Redesigning a minibinder against Chloroflexota Cas2

The target was the CRISPR-associated endoribonuclease Cas2 from Chloroflexota, possibly just one domain of it. The site was a helical surface where lysines and arginines lay alongside leucines, a threonine, an asparagine and a glycine.

Target sequence: MAKGRGGKDGERQRAIEPGESLTVRNRRRWFVVSYDIPDDRRRTKVMKTLNGFGKRVQYSVFECDLKQSDLERLCTLLRRLIDERQDDVRIYGLCDLCVDKVVMLGLAQRHASRAYVVV

Starting minibinder, 64 residues: GRPWFPVDYRPKGSTEPPEPAWLSIDKDGRLWIQDVDTDEEWEADADEITPASLAKAKAWIYSQ

Predicted complex (target, then binder):
């Protein structure tokens, strides 16, 4: 898990808040995106969009390594695609310490071990 | 089906900013764009896709 990061550069979307450094805004964080979308067409559109932000790890779950600007762009695109009354999309950000605590079993365990190559 | 990846697309002759679209590449190397709103699909040229998004899409698609 800790080494399975995919990077995407996004555009900066907002001004830096008081107390927020440029380093924090450009810092990548690990996000888990989970969706429950009953309509097949909307669900497929969400999946196609998420291919550009992360890796599909389960049918409706992506893991994404994102800067804040990437996250903002992702949310903007997803809001365009979903039906707010029927669809549920959840995006969980993990702090660096929390990423190291992720437990993977089964096929997920095998994928994590493949990510040992230093690049 | 073919894998699809988001890109930034601007048709030839357009003065408007690139817009989000989905890209696929067929077995012959042809580039296919799909409109996110209408699902219309058409063959596109490489110069209609921003270079950064095309490079990312190619890398991802060929790894599938």
């Amino acid at each position: 898990m800790a080494k399975g990061r995919g990077g995407k550069d996004g555009e900066r979307q907002r001004a830096i808040e008081p107390g927020e450094s440029l380093t924090v805004r450009n810092r990548r964080r690990w996000f888990v995106v989970s969706y429950d979308i009953p309509d097949d067409r909307r669900r497929t559109k969400v999946m196609k969009t998420l291919n550009g932000f992360g890796k599909r790890v389960q049918y409706s779950v992506f893991e994404c390594d994102l800067k804040q600007s990437d996250l903002e762009r992702l949310c903007t695109l997803l809001r365009r695609l979903i039906d707010e009354r029927q669809d549920d999309v959840r995006i969980y950000g993990l702090c660096d310490l929390c990423v190291d605590k992720v437990v993977m079993l089964g096929l997920a365990q095998r994928h994590a071990s493949r990510a040992y190559v230093v690049v | 089906g073919r894998p699809w990846f988001p890109v930034d697309y601007r048709p030839k002759g357009s003065t408007e900013p690139p817009e989000p679209a989905w890209l696929s590449i067929d077995k012959d190397g042809r580039l296919w764009i799909q409109d996110v709103d209408t699902d219309e699909e058409w063959e596109a040229d490489a110069d209609e896709i921003t270079p950064a998004s095309l490079a990312k899409a190619k890398a991802w698609i060929y790894s599938q």

All structures and shifts in binding described here were computed, and none was checked by experiment.

In the starting model, binder residues Trp4, Phe5, Pro6 and Trp60 gathered around target Asn51, while binder Trp22, Gln34 and Val36 met the target stretch from Lys45 to Thr49. The binder's Pro20 rested on target Leu77, and its Asp8, Asp37 and Asp39 paired with basic side chains.

Step 1. P6L+Q34E compromised predicted affinity relative to the starting design. In the binder's first strand, Pro6 had fitted against target Thr49, Asn51 and Gly52, whereas leucine lay on target Phe53. In the third strand, glutamate turned Gln34's hydrogen bond to target Lys48 into a salt bridge. Losing the proline's fit may have outweighed the new charge pair, but this step could not separate them. Neither change was kept.

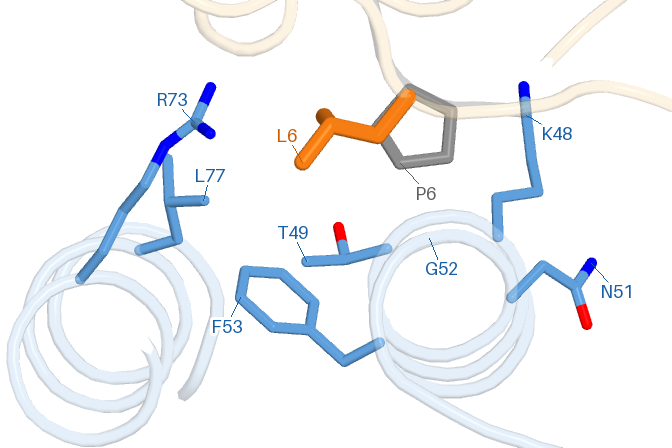
P6L, with the old side chain gray, the new one orange and target residues blue, including Thr49, Asn51, Gly52 and Phe53. Each close-up shows one of several predicted models, with close polar atoms joined by dashes; a bond that most other predictions lack is treated as absent in the text.

Step 2. Under F5V, the modelled interface became weaker. At this first-strand position, valine still touched target Asn51 and Gly52, and binder Lys56 even gained a salt bridge to target Asp70. The contacts did not explain the loss, though a small branched side chain may cover this surface less well than a ring. The starting design remained the current lead.

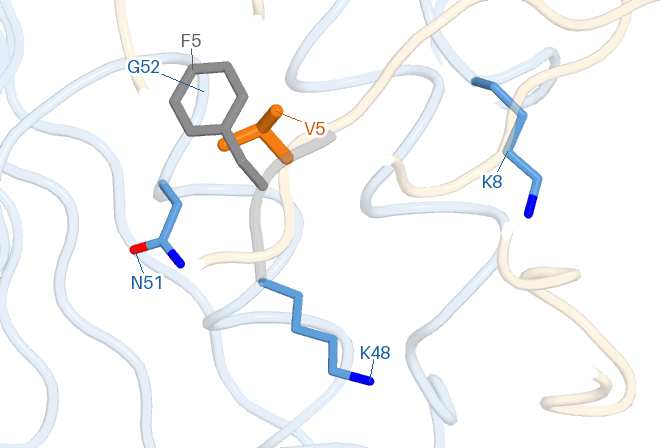
F5V beside target Lys48, Asn51 and Gly52.

Step 3. Per the model, F5Y+Q34E probably raised affinity. Tyrosine kept an aromatic ring against target Asn51 and Gly52, while binder Glu34 formed a salt bridge with target Lys48 in place of a hydrogen bond. An acid seemed well suited to this basic patch, but neither change could take the credit from this comparison alone. Both were carried forward.

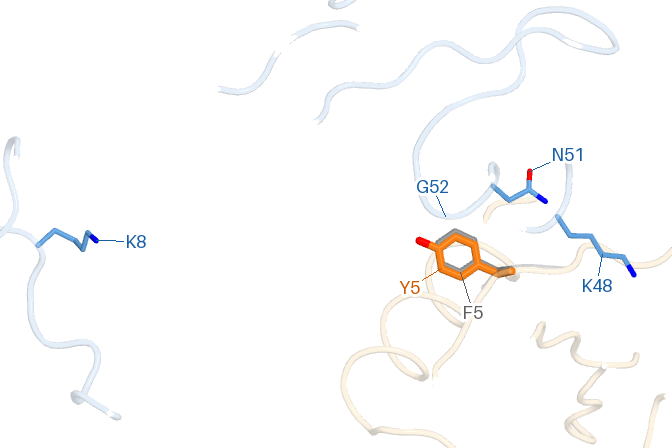
F5Y beside target Lys48, Asn51 and Gly52.

Step 4. For W22D, the computed effect on binding was strongly unfavorable. From the binder's second strand, Trp22 had lain against target Lys45, Lys48 and Leu81 and hydrogen-bonded to Thr49. With aspartate there, the binder could not be placed reliably, and the change was dropped. Lysines have long hydrocarbon stems, so this spot probably needed nonpolar cover more than another negative charge.

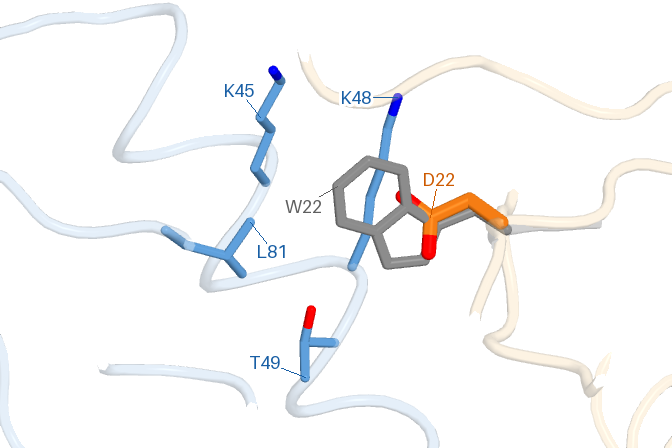
W22D laid onto the earlier design's pose, with target Lys45, Lys48, Thr49 and Leu81.

Step 5. P6S was predicted to give a looser binder than the current lead. Serine left the proline's seat on target Thr49, Asn51 and Gly52 to hydrogen-bond with Arg73 and touch Leu77. The binder gained further contacts with target Arg73 and Arg80, but its Trp4 and Tyr5 let go of target Asn51. The gains apparently did not repay the loosening around that asparagine, and proline stayed.

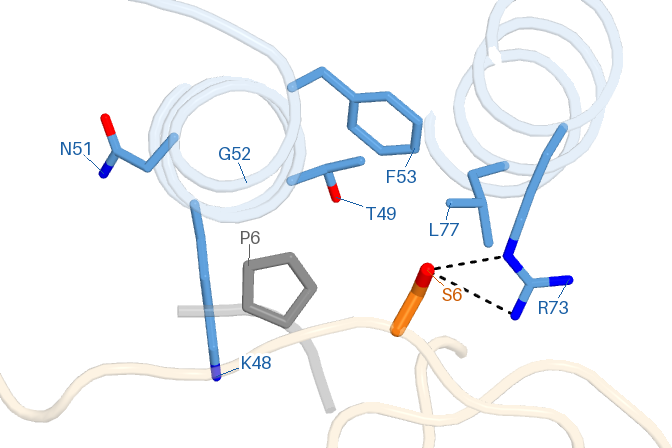
P6S among target Thr49, Asn51, Gly52, Arg73 and Leu77.

Step 6. With D39I, predicted affinity was severely compromised. Asp39, in a binder loop, had formed salt bridges with target Arg41 and Lys45, which isoleucine only grazed. The binder shifted on the target, and its Asp37 lost a salt bridge to target Arg80. This suggested that the charge helped hold the loop in place. The change was discarded.

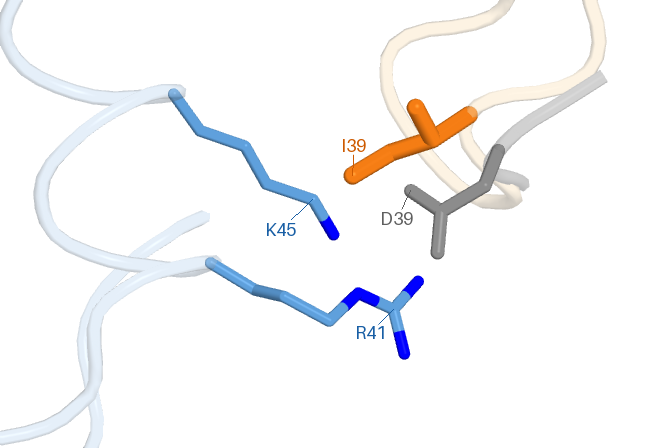
D39I near target Arg41 and Lys45, with the old binder laid onto the new pose.

Step 7. V36W strengthened the predicted interface. Valine, in the same binder loop, had offered only a backbone hydrogen bond to target Lys45. Tryptophan spread across target Thr49, Leu77, Arg80 and Leu81, and binder Glu19 gained a salt bridge to that arginine. The broad indole probably buried a largely nonpolar patch beyond valine's reach. This variant became the current lead.

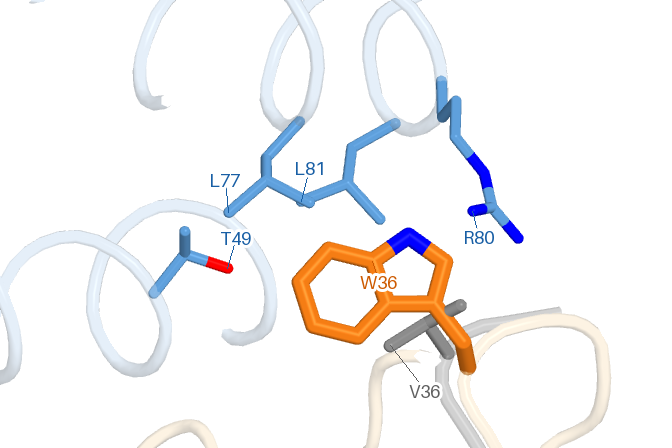
V36W with target Thr49, Leu77, Arg80 and Leu81.

Step 8. According to the model, E34Q probably lowered affinity. The reversion reduced the salt bridge with target Lys48 to a hydrogen bond. Some contacts appeared elsewhere, but binder Trp4 and Tyr5 lost target Asn51, and binder Pro6 lost target Thr49. Since glutamine and glutamate are nearly the same size, this isolated change pointed to the value of the charge. Glu34 was retained.

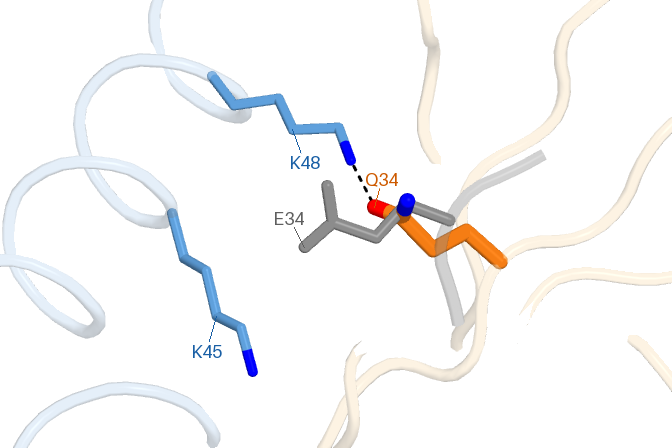
E34Q next to target Lys45 and Lys48.

Step 9. The prediction for E34A+D39I was highly unfavorable to binding. Binder Glu34 had paired with target Lys48, and binder Asp39 with target Arg41 and Lys45. Without these acids, no trustworthy arrangement of the complex emerged. Lost charge complementarity was the likely cause, although each change's share was unknown, and neither was adopted.

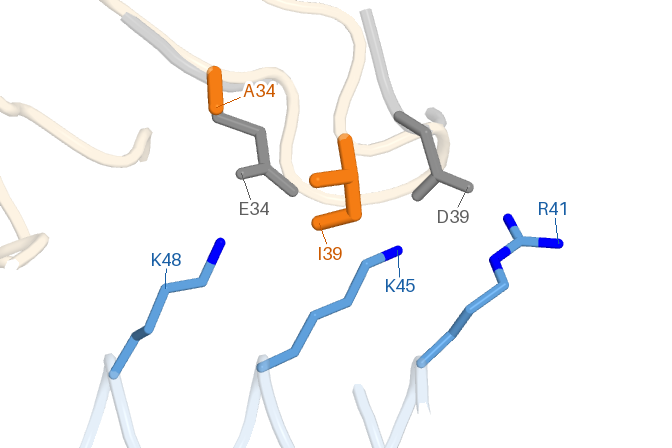
E34A+D39I laid onto the earlier design's pose, with target Arg41, Lys45 and Lys48.

Step 10. W22F made for a binder expected to be tighter than the current lead. Phenylalanine gave up the hydrogen bond to target Thr49 and the contact with Leu81, but nestled against Lys45, Lys48 and Thr49. Target Lys45 changed partners, leaving binder Asp39 for the Glu34 side chain and the backbone of Asp35 and Trp36. The smaller ring may have let that lysine settle against the loop while preserving nonpolar cover. Phe22 was carried forward.

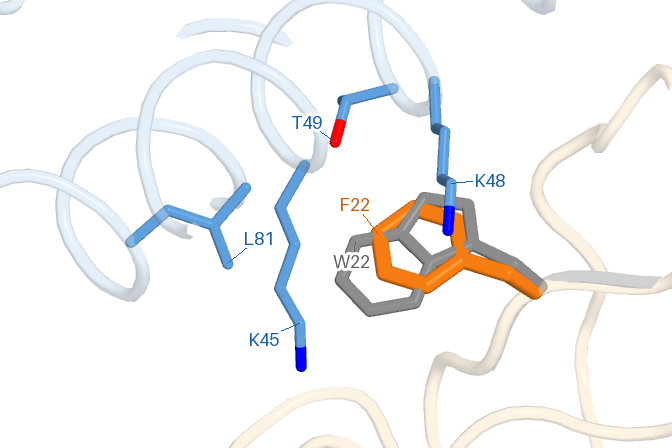
W22F with target Lys45, Lys48, Thr49 and Leu81.

Step 11. D35Y left predicted affinity badly impaired. This binder loop position kept its backbone hydrogen bond to target Lys45, but binder Glu19 lost its salt bridge to target Arg80. The local contacts did not account for so large a drop; perhaps aspartate supported the loop's shape or supplied useful negative charge. The current lead stood.

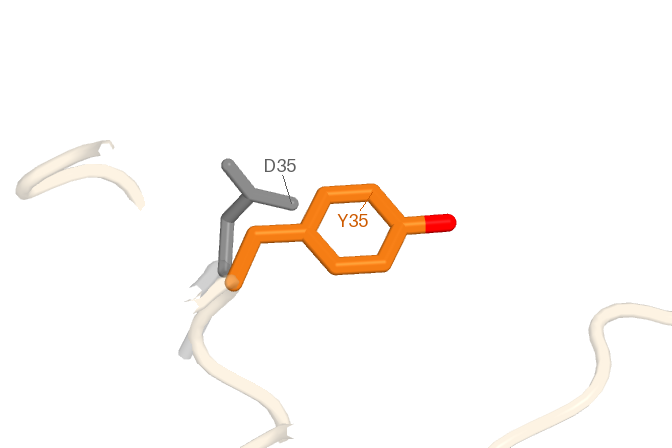
D35Y, with no target residue near enough to be drawn.

Step 12. Under E19W+E34S, the computed interface became much weaker. Glu19, in the binder's second strand, had paired with target Arg80, and binder Glu34 with target Lys45 and Lys48. Neither replacement held a consistent contact, and the binder loop rearranged its bonds to target Arg41 and Lys45. The missing salt bridges probably mattered, but the cost of E19W alone was not established. Both changes were rejected.

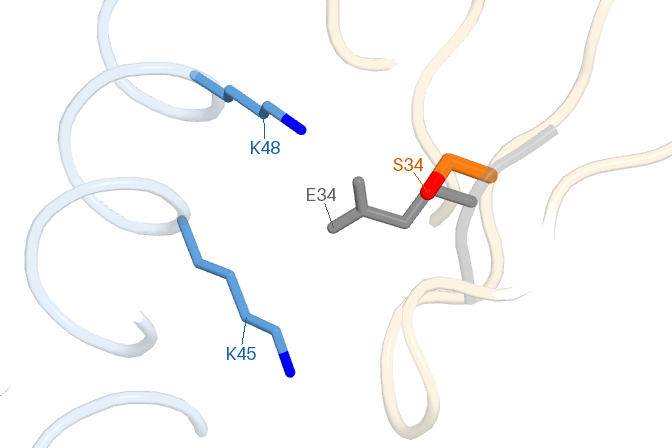
E34S next to target Lys45 and Lys48.

Step 13. The model indicated that E34L probably reduced affinity. Leucine still leaned on target Lys48 but could not reproduce glutamate's salt bridges to Lys45 and Lys48. As with glutamine, contact without charge seemed a poorer match, so glutamate remained.

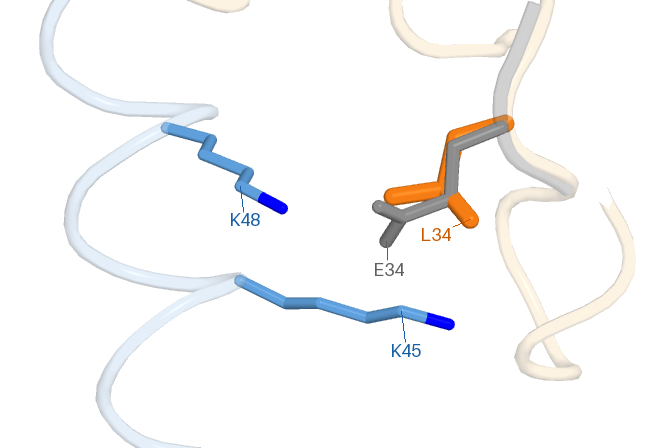
E34L next to target Lys45 and Lys48.

Step 14. For D8S, the predicted effect on binding was about neutral. Asp8, in the binder's first strand, had formed a salt bridge with target Arg73, which serine scarcely reached. That pair may have been worth little, as is common for charges exposed to water, or a new backbone hydrogen bond from binder Asp37 to target Arg41 may have compensated. The current lead kept Asp8.

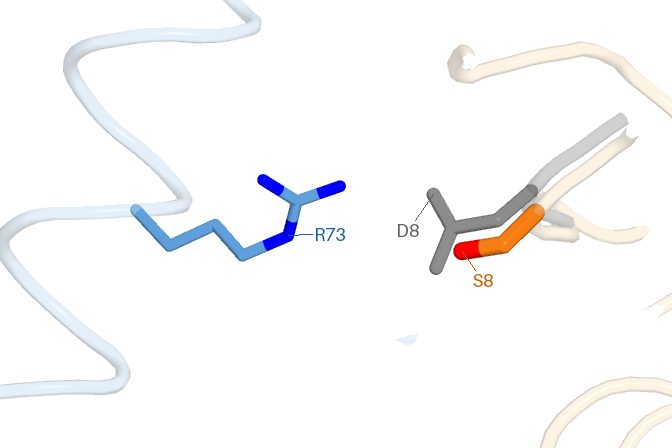
D8S with target Arg73.

Step 15. W60H was expected to make the binder far looser than the current lead. Trp60, on the binder's helix, had rested against target Asn51. Histidine instead touched target Gly52 and hydrogen-bonded to its backbone, while binder Tyr5 lost contact with that glycine. The smaller, more polar ring probably could not replace the indole's packing, and it was not kept.

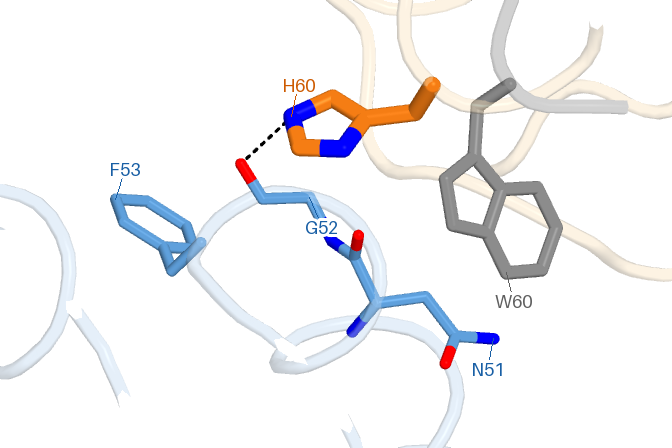
W60H with target Asn51, Gly52 and Phe53.

Step 16. With F22A, predicted affinity fell sharply. Alanine removed the ring that had covered target Lys45, Lys48 and Thr49, and the binder's position became uncertain. A methyl group was presumably too small to fill that space, so phenylalanine stayed.

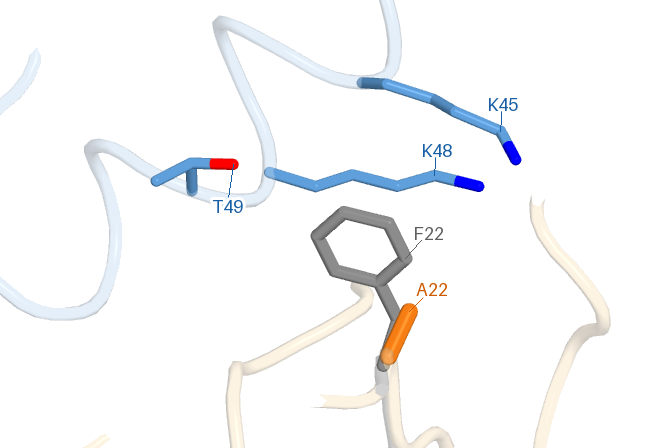
F22A laid onto the earlier design's pose, with target Lys45, Lys48 and Thr49.

Step 17. F22P greatly weakened the modelled interface. The aromatic cover for target Lys45, Lys48 and Thr49 was again removed, and no dependable binding geometry was found. Proline may also have disturbed the binder's second strand, but the missing aromatic ring was what it shared with alanine and aspartate. The change was set aside.

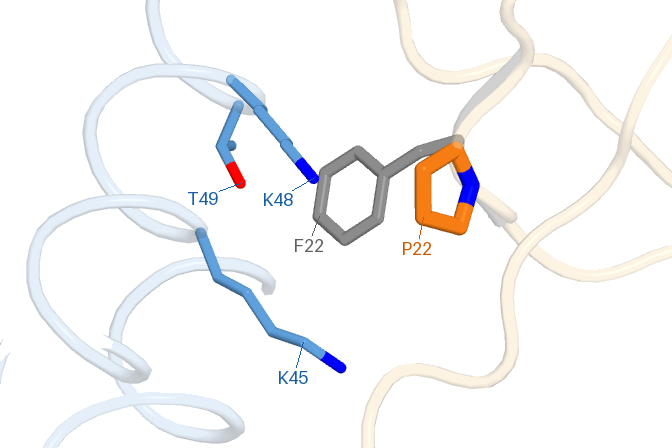
F22P laid onto the earlier design's pose, with target Lys45, Lys48 and Thr49.

The best design overall came from step 10. It carried F5Y+W22F+Q34E+V36W and was predicted to bind far better than the start, with a confidently modelled interface.

Final sequence: GRPWYPVDYRPKGSTEPPEPAFLSIDKDGRLWIEDWDTDEEWEADADEITPASLAKAKAWIYSQ

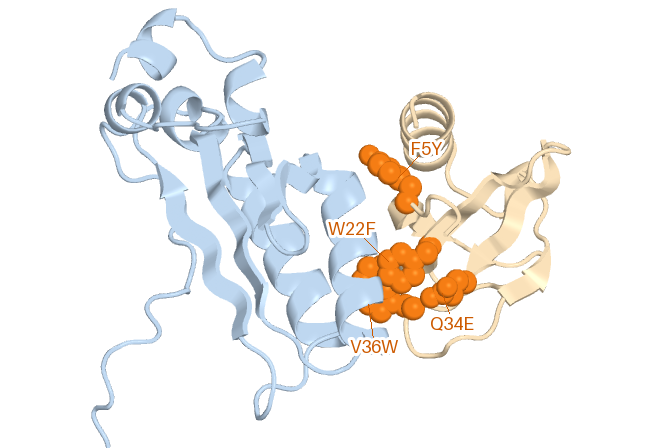
The whole final complex, with the target pale blue, the binder pale orange and side chains that differ from the start as orange spheres.

Against this target, the predictions favored aromatic packing flanked by acidic side chains. Binder position 22 needed an aromatic ring against target Lys45, Lys48 and Thr49, with phenylalanine preferred to tryptophan, while binder position 36 benefited from tryptophan over target Leu77 and Leu81. Around target Asn51 and Gly52, the binder did best with Pro6, Trp60 and an aromatic residue at position 5, although tyrosine was never compared with phenylalanine in isolation.

Among the binder's acids, the predictions favored Glu34 facing target Lys45 and Lys48, Asp39 facing target Arg41, and Asp35 in the loop. Binder Glu19 opposite target Arg80 looked useful but was never changed alone, and binder Asp8 appeared dispensable. The models argued against shrinking the rings at binder positions 5 and 60, replacing Pro6, removing the charge at 34, 35 or 39, or putting an acid, alanine or proline where the ring at 22 met the target's lysines.